Nanobody variants against an anti-sigma factor antagonist

The target was an anti-sigma factor antagonist from Micromonosporaceae, possibly a single domain of it: MAAAHDDMQPITQEPARQLVEVSVTDPLDTSATPRVRALLDDAAALRPADLVVDMTACTYVDATGIGMLLDVHRKVWRDGGRLTLRNLSPKVARTLQLARVDRVLHVTGTAVGPANASS

The binder began as this nanobody, numbered sequentially along its chain: QLQLVESGGGLVQAGGSLRLSCTASGSTLVMGWFRQGPGKEREFVAYITSDGIATYYADSVKGRFTISRDNAKNTLYLQMNSLKSEDTAVYYCAADPGYLSSQAKVWGKGTRVTVSS

Folding the sequences together gives this model.
């Protein structure tokens, strides 16, 4: 199918969008956050159904990086998508848990769930 | 799979109030509301974080609509006050599934709200 809109009726304007994946290769601290933010903003502008951020090579996140991830999450969410973090190191996963953002950000891979997680 | 069921839509006079509900079949993270008016694109209305602490609203509804959730009942609410004709739309509940799911954002089937003048 190569038609624009795919001739779909508007029940939800764009019911499915593509997955976009971005790899973060920098620590998410004050110095690197502007570059990573610009990359994620470009990915978010594609209005993906799922924006996956691969954190395999990211060894550290501070408050500035957390704030940036939350801003991108809200931007993607408002456009009808979701931000997903994948392959967090144990240290980064613990940092997000201590900051209580594991209640907001979707995480997959090696992440540790909330302290009192329920299934 | 996570499922969302909206209720509470109906016909209401301008200036009136209506409360929408959305029940989730399982754990969710962020939940929120979108709406789609006749001939318009779907637009964001409001969302609330899983702990209920942070809320965000579209400018067009700020001050008139209140989002809330009751996690004991797995239910999201939208209290709509001072309704205007431009609020006429199908309202959709949306949620991010819990951390155990690879499923993308989940949508309900919608509930219709008609605001008459």
């Amino acid at each position: 199918m190569a038609a624009a809109h795919d001739d779909m009726q508007p029940i939800t304007q764009e019911p499915a969008r593509q997955l976009v994946e971005v790899s973060v290769t920098d620590p998410l601290d004050t110095s690197a956050t502007p570059r990573v933010r610009a990359l994620l903003d470009d990915a978010a502008a594609l209005r993906p159904a799922d924006l996956v951020v691969d954190m395999t090579a990211c060894t550290y996140v501070d408050a500035t990086g957390i704030g940036m991830l939350l801003d991108v999450h809200r931007k993607v969410w408002r456009d009808g998508g979701r931000l997903t973090l994948r392959n967090l190191s144990p240290k980064v996963a613990r940092t997000l848990q201590l900051a209580r953002v594991d209640r907001v950000l979707h995480v997959t891979g090696t992440a540790v769930g909330p302290a009192n997680a329920s299934s | 799979q996570l499922q969302l069921v909206e209720s509470g839509g109906g016909l209401v006079q301008a200036g009136g109030s209506l409360r929408l509900s959305c029940t989730a079949s399982g754990s969710t993270l962020v939940m929120g509301w979108f709406r789609q008016g006749p001939g318009k694109e779907r637009e964001f209305v409001a969302y609330i974080t899983s702990d209920g602490i942070a809320t965000y609203y579209a400018d067009s509804v700020k001050g008139r609509f209140t989002i809330s959730r009751d996690n004991a009942k797995n239910t999201l609410y939208l209290q709509m006050n001072s309704l205007k004709s431009e609020d006429t739309a199908v309202y959709y509940c949306a949620a991010d599934p819990g951390y155990l799911s690879s499923q993308a954002k989940v949508w309900g089937k919608g509930t219709r709200v008609t605001v008459s003048s």

All structures and outcomes here were predicted by a model rather than measured, and real binding may differ.

1. The edit L to F at position 29, in the binder's CDR1 loop, was predicted to be advantageous. L29 had rested against target H106 alone, whereas F29 lay along the target stretch D102, R103, V104, L105 and H106. Binder S50 also gained a backbone-to-backbone hydrogen bond with target R103. The broad ring probably covered surface that leucine could not reach. This variant became the baseline, the design on which further edits were made and judged.

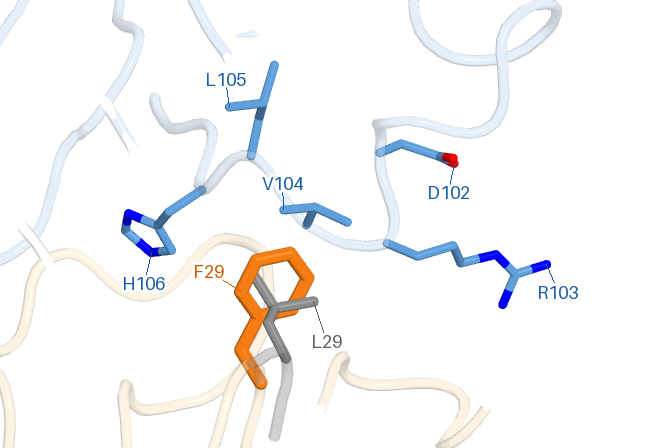
L to F at position 29, with the old side chain gray, the new one orange and target residues D102 to H106 blue. In every panel, a dashed line is a polar contact in that particular model; the text counts only contacts that most of the models share.

2. Changing F to D at position 29 was predicted to be tolerated, with no clear gain or loss. D29 touched only target R103, the pose shifted, and binder S50 and D51 lost their contacts with that arginine. New packing of binder D96 against target W77, and of binder L100 against target V107, may have compensated. The baseline kept F29.

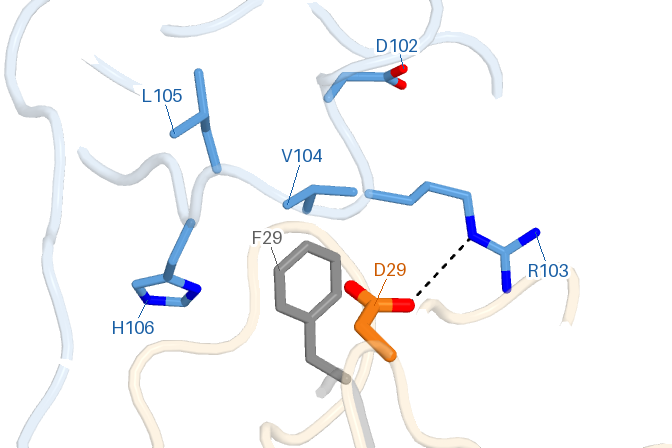
F to D at position 29, beside target D102 to H106.

3. With F to W at position 29, the modelled interface deteriorated. Where phenylalanine had fitted against target D102 through H106, tryptophan only grazed D102, R103 and V104, although binder F34 picked up target R78. The larger ring system may have been unable to settle on the same patch, so extra size did not mean extra packing. F29 stayed.

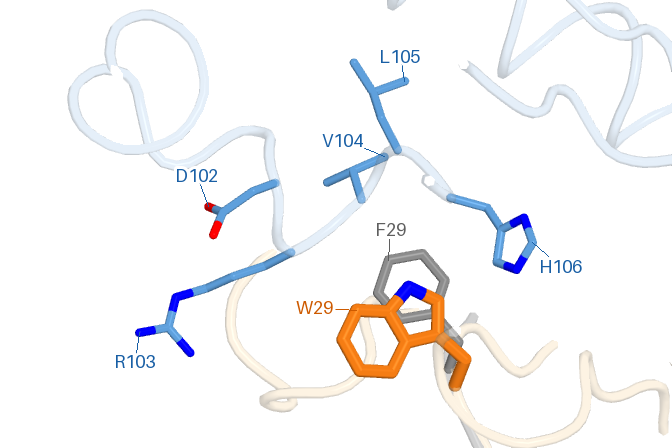
F to W at position 29, with target D102 to H106.

4. The edit D to S at position 51, in CDR2, gave a poorer predicted binder. D51 had lain against target R103, while S51 made no lasting target contact. The pose moved, and binder F29 came away from target D102, V104 and L105. An acidic side chain beside the positive arginine plausibly helped to position this end of the interface. D51 was retained.

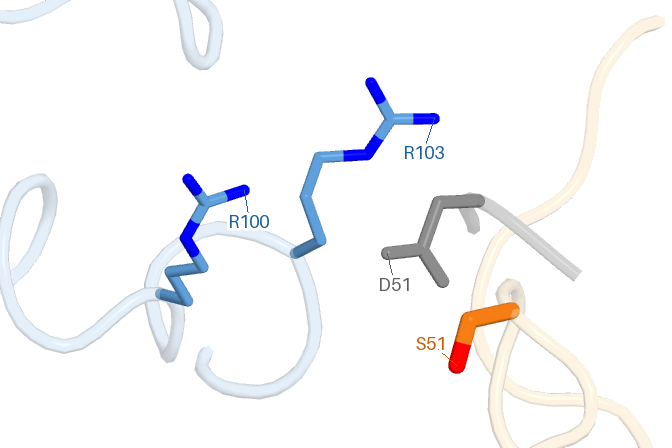
D to S at position 51, near target R100 and R103.

5. A variant with A to R at position 104, in CDR3, underperformed in silico. Alanine had only brushed target D50 and R82, whereas arginine packed against target D50 and formed a salt bridge with it. These contacts did not explain the decline. The added bulk, or a positive charge close to target R82, may have cost more than the bridge returned. The baseline kept A104.

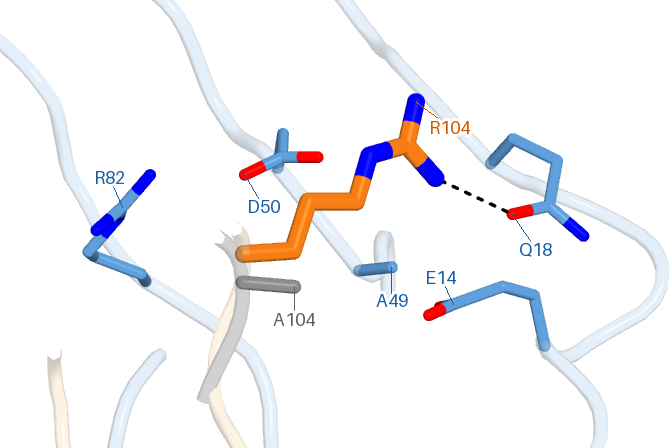
A to R at position 104, with target residues including D50 and R82.

6. Combining Y to L at position 47, at the edge of CDR2, with S to R at position 101, in CDR3, made the nanobody far less likely to bind, by the model. Binder Y47 had hydrogen-bonded to target H73 and leaned on target W77, and binder S101 had bonded through its backbone to target H106. The variant could not be placed reliably on the target. Losing the tyrosine's ring and hydroxyl was a plausible cause, but neither edit was tested alone. Both were dropped.

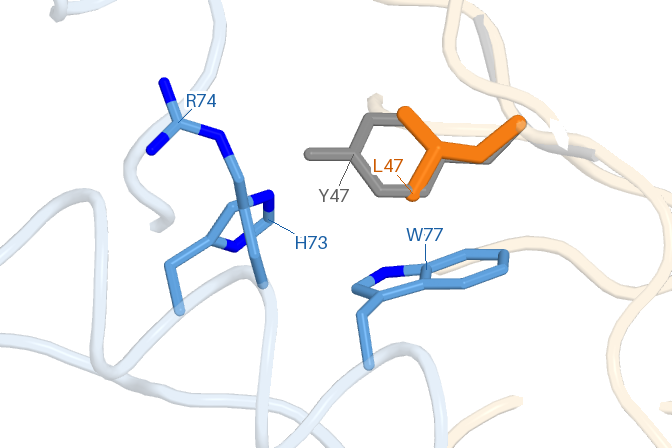
Y to L at position 47, with the variant overlaid on the baseline pose beside target H73, R74 and W77.

7. The edit D to I at position 51 was predicted to be damaging. Isoleucine still met target R103, but offered it no opposite charge. Binder F29 lost target D102, binder V30 lost target V104, and the backbone-to-backbone bond between binder S50 and target R103 disappeared. A branched, nonpolar residue seemed to unsettle its neighbours, and D51 remained.

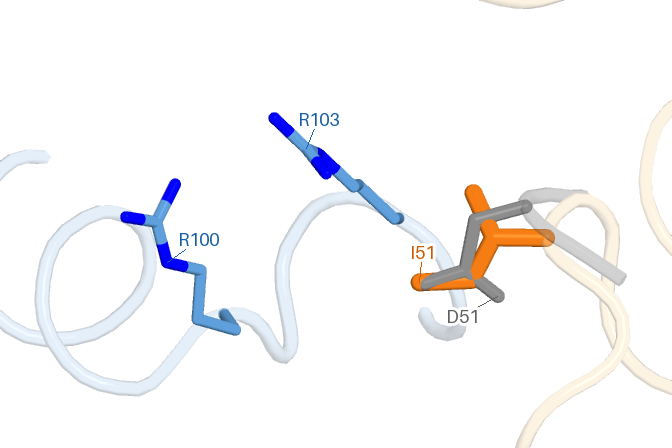
D to I at position 51, alongside target R100 and R103.

8. After the edit D to W at position 51, the modelled interface deteriorated sharply. Tryptophan packed against target R103 as aspartate had, while binder S50 lost its backbone pairing with that residue. Aromatic rings can stack favorably on arginine, but here a small acid apparently suited it better. The modest contact changes did not fully account for so large a drop. The baseline was unchanged.

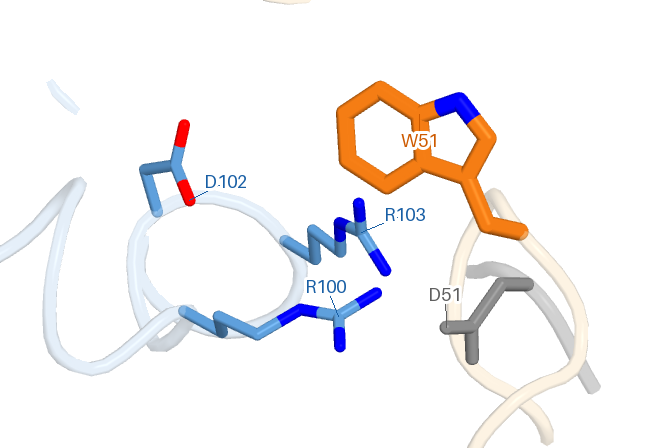
D to W at position 51, with target R100, D102 and R103.

9. Changing Q to Y at position 103, in the binder's CDR3, produced a poorer predicted binder. Both residues hydrogen-bonded to target R82 through their backbone, so the ring added no contact. Elsewhere, binder S50 lost its backbone pairing with target R103, which suggested an indirect effect. The binder kept Q103.

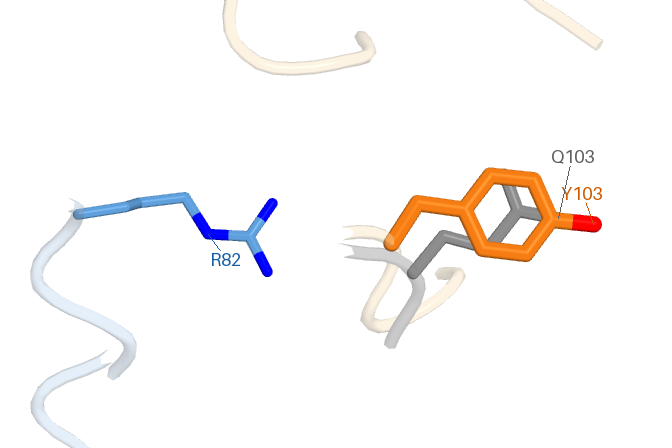
Q to Y at position 103, next to target R82.

10. The variant carrying A to W at position 104 underperformed heavily in silico. In place of alanine's light touch on target D50 and R82, tryptophan pressed against target L19, A49 and D50. Binder D96 gained packing with target W77, but binder F29 lost target D102 and binder S50 lost its hydrogen bonds to target R103. Accommodating the bulky ring probably disturbed more valuable contacts elsewhere. A104 stayed.

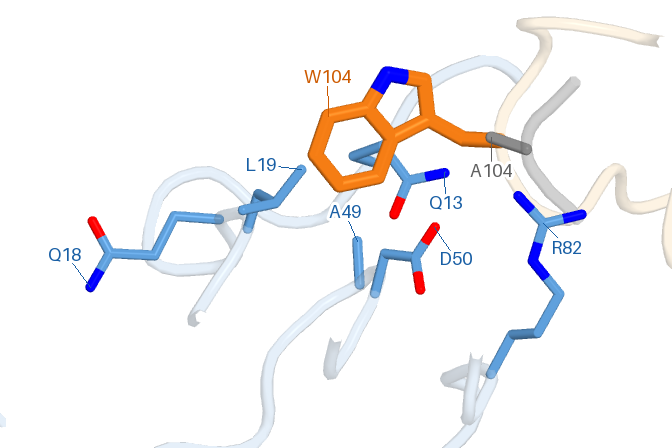
A to W at position 104, with target residues including L19, A49, D50 and R82.

11. Together, D to L at position 51 and L to N at position 100, in CDR3, were predicted to be damaging. L51 only skimmed target R103, against which D51 had packed, and binder F29 lost target D102, V104 and L105. Position 100 stayed marginal, trading faint contact with target H106, V107 and T108 for faint contact with V107 and G109. The losses resembled those seen with serine at position 51, though the two edits could not be separated. Neither was kept.

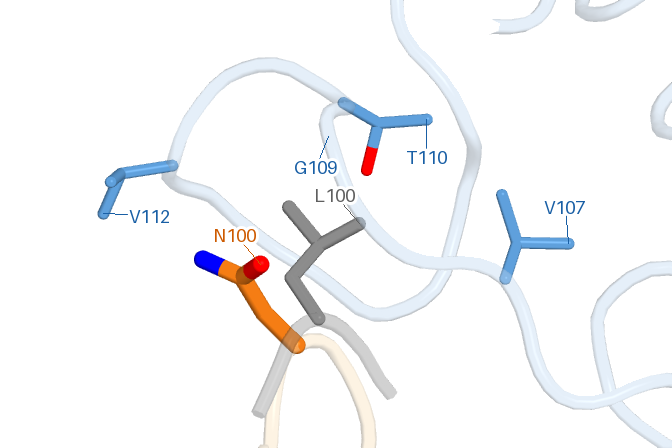
L to N at position 100, near target V107, G109, T110 and V112.

12. Pairing D to Y at position 51 with D to R at position 96, in CDR3, gave a far poorer predicted binder. In the baseline, D51 lay against target R103, and D96 hydrogen-bonded to target W77 while touching target R82. No dependable binding pose emerged for the variant. Each edit removed a negative charge beside a target arginine, and R96 may have added repulsion, but their shares were unknown. Both aspartates were retained.

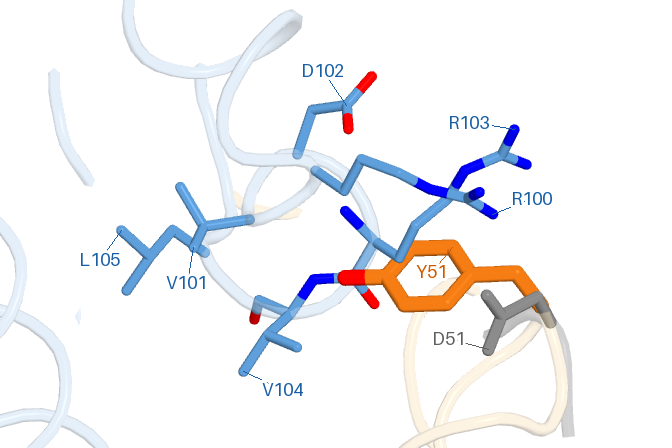
D to Y at position 51, with the variant overlaid on the baseline pose beside target R100 to L105.

13. With V to Y at position 30, in CDR1, and A to L at position 94, at the base of CDR3, the nanobody was much less likely to bind, by the model. V30 had nestled against target W77 and V104, and A94 had just reached W77. The variant's placement was too uncertain to read new contacts. Either enlargement, or both, may have crowded the space that received the target tryptophan. The baseline stood.

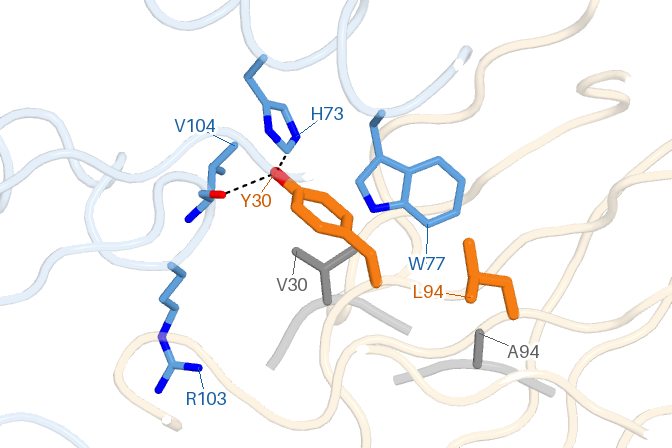
V to Y at position 30 and A to L at position 94, with target H73, W77, R103 and V104.

14. The modelled interface deteriorated with A to G at position 104. The pose shifted, and glancing contact with target D50 and R82 gave way to glancing contact with target R17 and R82. Glycine may have left the loop too flexible. Since arginine and tryptophan had also fared worse, alanine seemed to balance small size with backbone restraint, and it was kept.

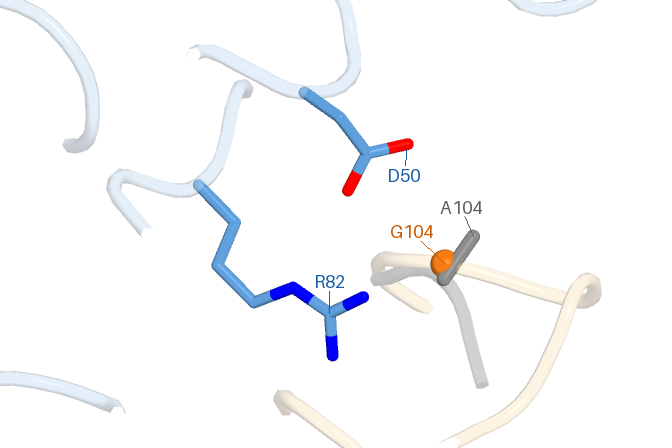
A to G at position 104, beside target D50 and R82.

15. The edit V to N at position 30 was predicted to be tolerated, leaving the variant about level with the baseline. Asparagine preserved the contact with target W77 and replaced valine's packing against target V104 with a hydrogen bond to its backbone. That bond may have offset the lost contacts of binder F29 with target D102 and binder F44 with target W77, and the lost backbone pairing of binder S50 with target R103. V30 remained.

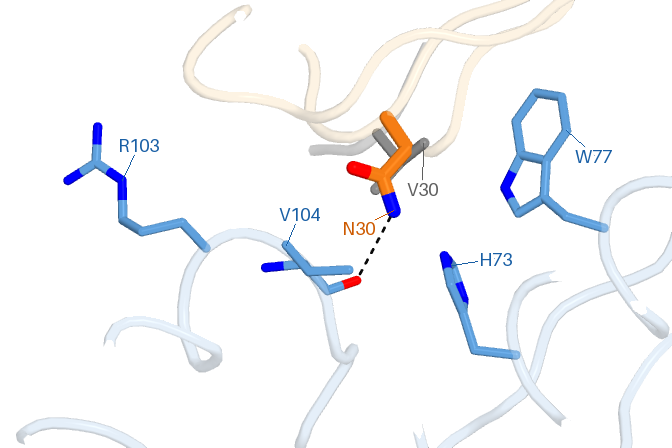
V to N at position 30, among target H73, W77, R103 and V104.

16. A variant with T to S at position 49, in CDR2, outperformed the baseline in silico. Threonine had rested on target V104, whereas serine lay against target R103, and binder F34 gained contact with target R78. Removing a methyl group while keeping the hydroxyl perhaps let the loop sit more comfortably on this helical segment. S49 joined F29 in the new baseline.

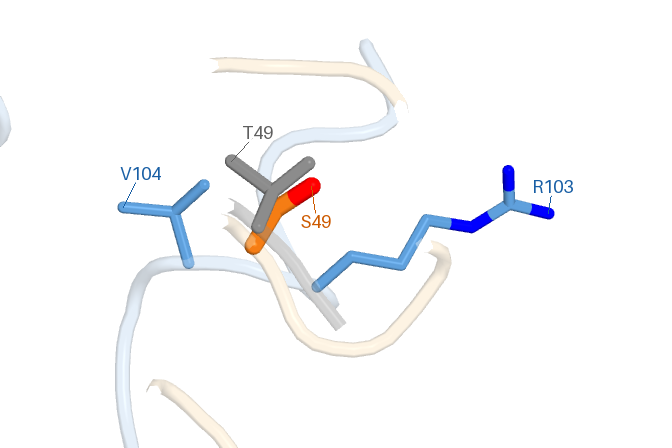
T to S at position 49, with target R103 and V104.

17. With Y to E at position 56, just beyond CDR2, and Y to T at position 99, in CDR3, the modelled interface improved. Y56 had packed against target R74 and R78 and hydrogen-bonded to R78. E56 stayed against R74 and formed a salt bridge with it, while the backbone of binder Y57 took up a hydrogen bond to R78. Position 99 had no consistent target contact before or after. Charge pairing was a plausible explanation, but an effect of T99 on loop shape could not be excluded. Both edits entered the baseline.

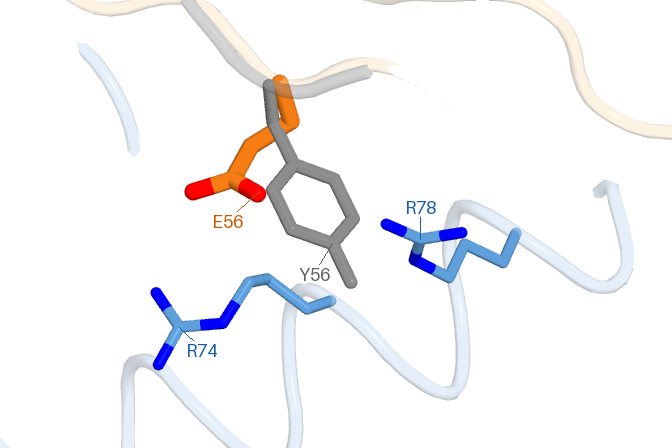
Y to E at position 56, near target R74 and R78.

18. Changing D to N at position 96 was predicted to be severely damaging. Aspartate had hydrogen-bonded to target W77 and lain against target R82. Asparagine touched both but lost the bond, although binder K105 gained one to the backbone of target G80. Because the two side chains are nearly the same size, the carboxylate probably mattered, as a hydrogen bond acceptor and as a negative charge near R82. D96 was retained.

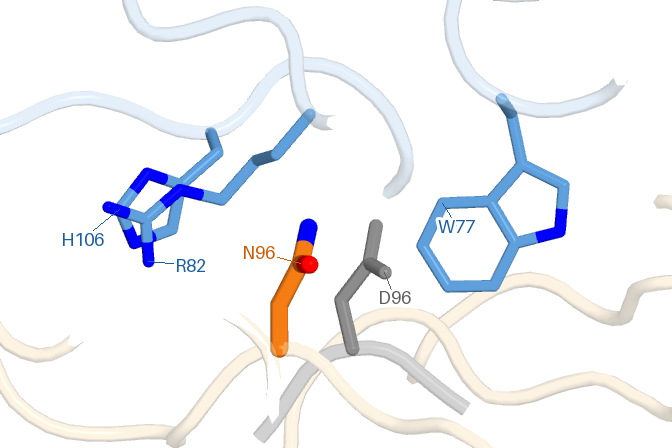
D to N at position 96, with target W77, R82 and H106.

19. The edit F to Y at position 29 gave a poorer predicted binder. Tyrosine still covered target R103 through H106 and added hydrogen bonds to the backbone of target D102 and L105, though it no longer packed against D102. The contacts offered no clear reason for the result, but stripping water from the hydroxyl may have cost more than the bonds repaid. F29 stayed.

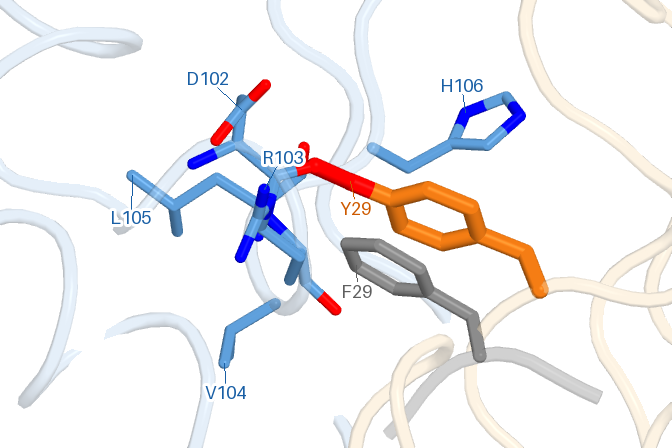
F to Y at position 29, alongside target D102 to H106.

The best design overall was variant 17, a far better predicted binder than the start, with a confidently modelled interface. It carried L to F at position 29, T to S at position 49, Y to E at position 56 and Y to T at position 99.

Its sequence was: QLQLVESGGGLVQAGGSLRLSCTASGSTFVMGWFRQGPGKEREFVAYISSDGIATEYADSVKGRFTISRDNAKNTLYLQMNSLKSEDTAVYYCAADPGTLSSQAKVWGKGTRVTVSS

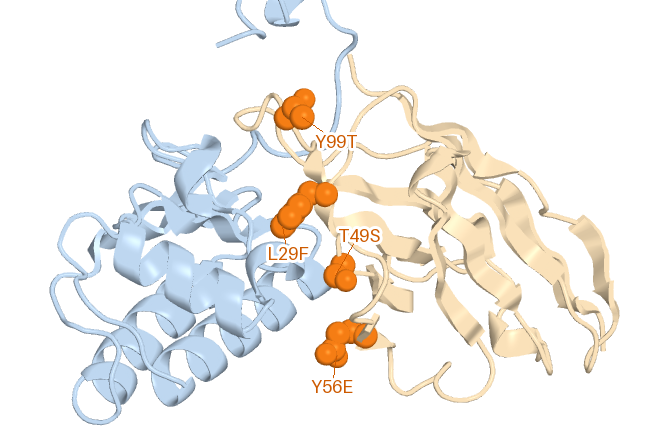
The whole final complex, with the target pale blue, the binder pale orange and the side chains that differ from the start as orange spheres.

Against this target, the predictions favored a binder that surrounded target W77 with V30 and the aromatic F34, F44 and Y47, and offered it a hydrogen bond from D96. Binder Y47 also bonded to target H73, while binder Q103, K105 and W107 lined target G80 to R82. Along target D102 to H106, the preferred arrangement was phenylalanine at binder position 29, a small serine at 49, hydrogen bonds from S50 to the target backbone, and aspartate at 51. Glutamate at 56, facing target R74, was favored in combination with threonine at 99.

The predictions argued against replacing binder D51 or D96, going larger than phenylalanine at 29, placing tyrosine at 103, or moving away from alanine at 104. Enlarging positions 30 and 94 together was strongly disfavored, as was leucine at 47 paired with arginine at 101. An extra salt bridge or hydrogen bond was no guarantee of a better predicted binder. The model tended to prefer side chains that fitted the available space, with acidic residues beside target R74, R82 and R103.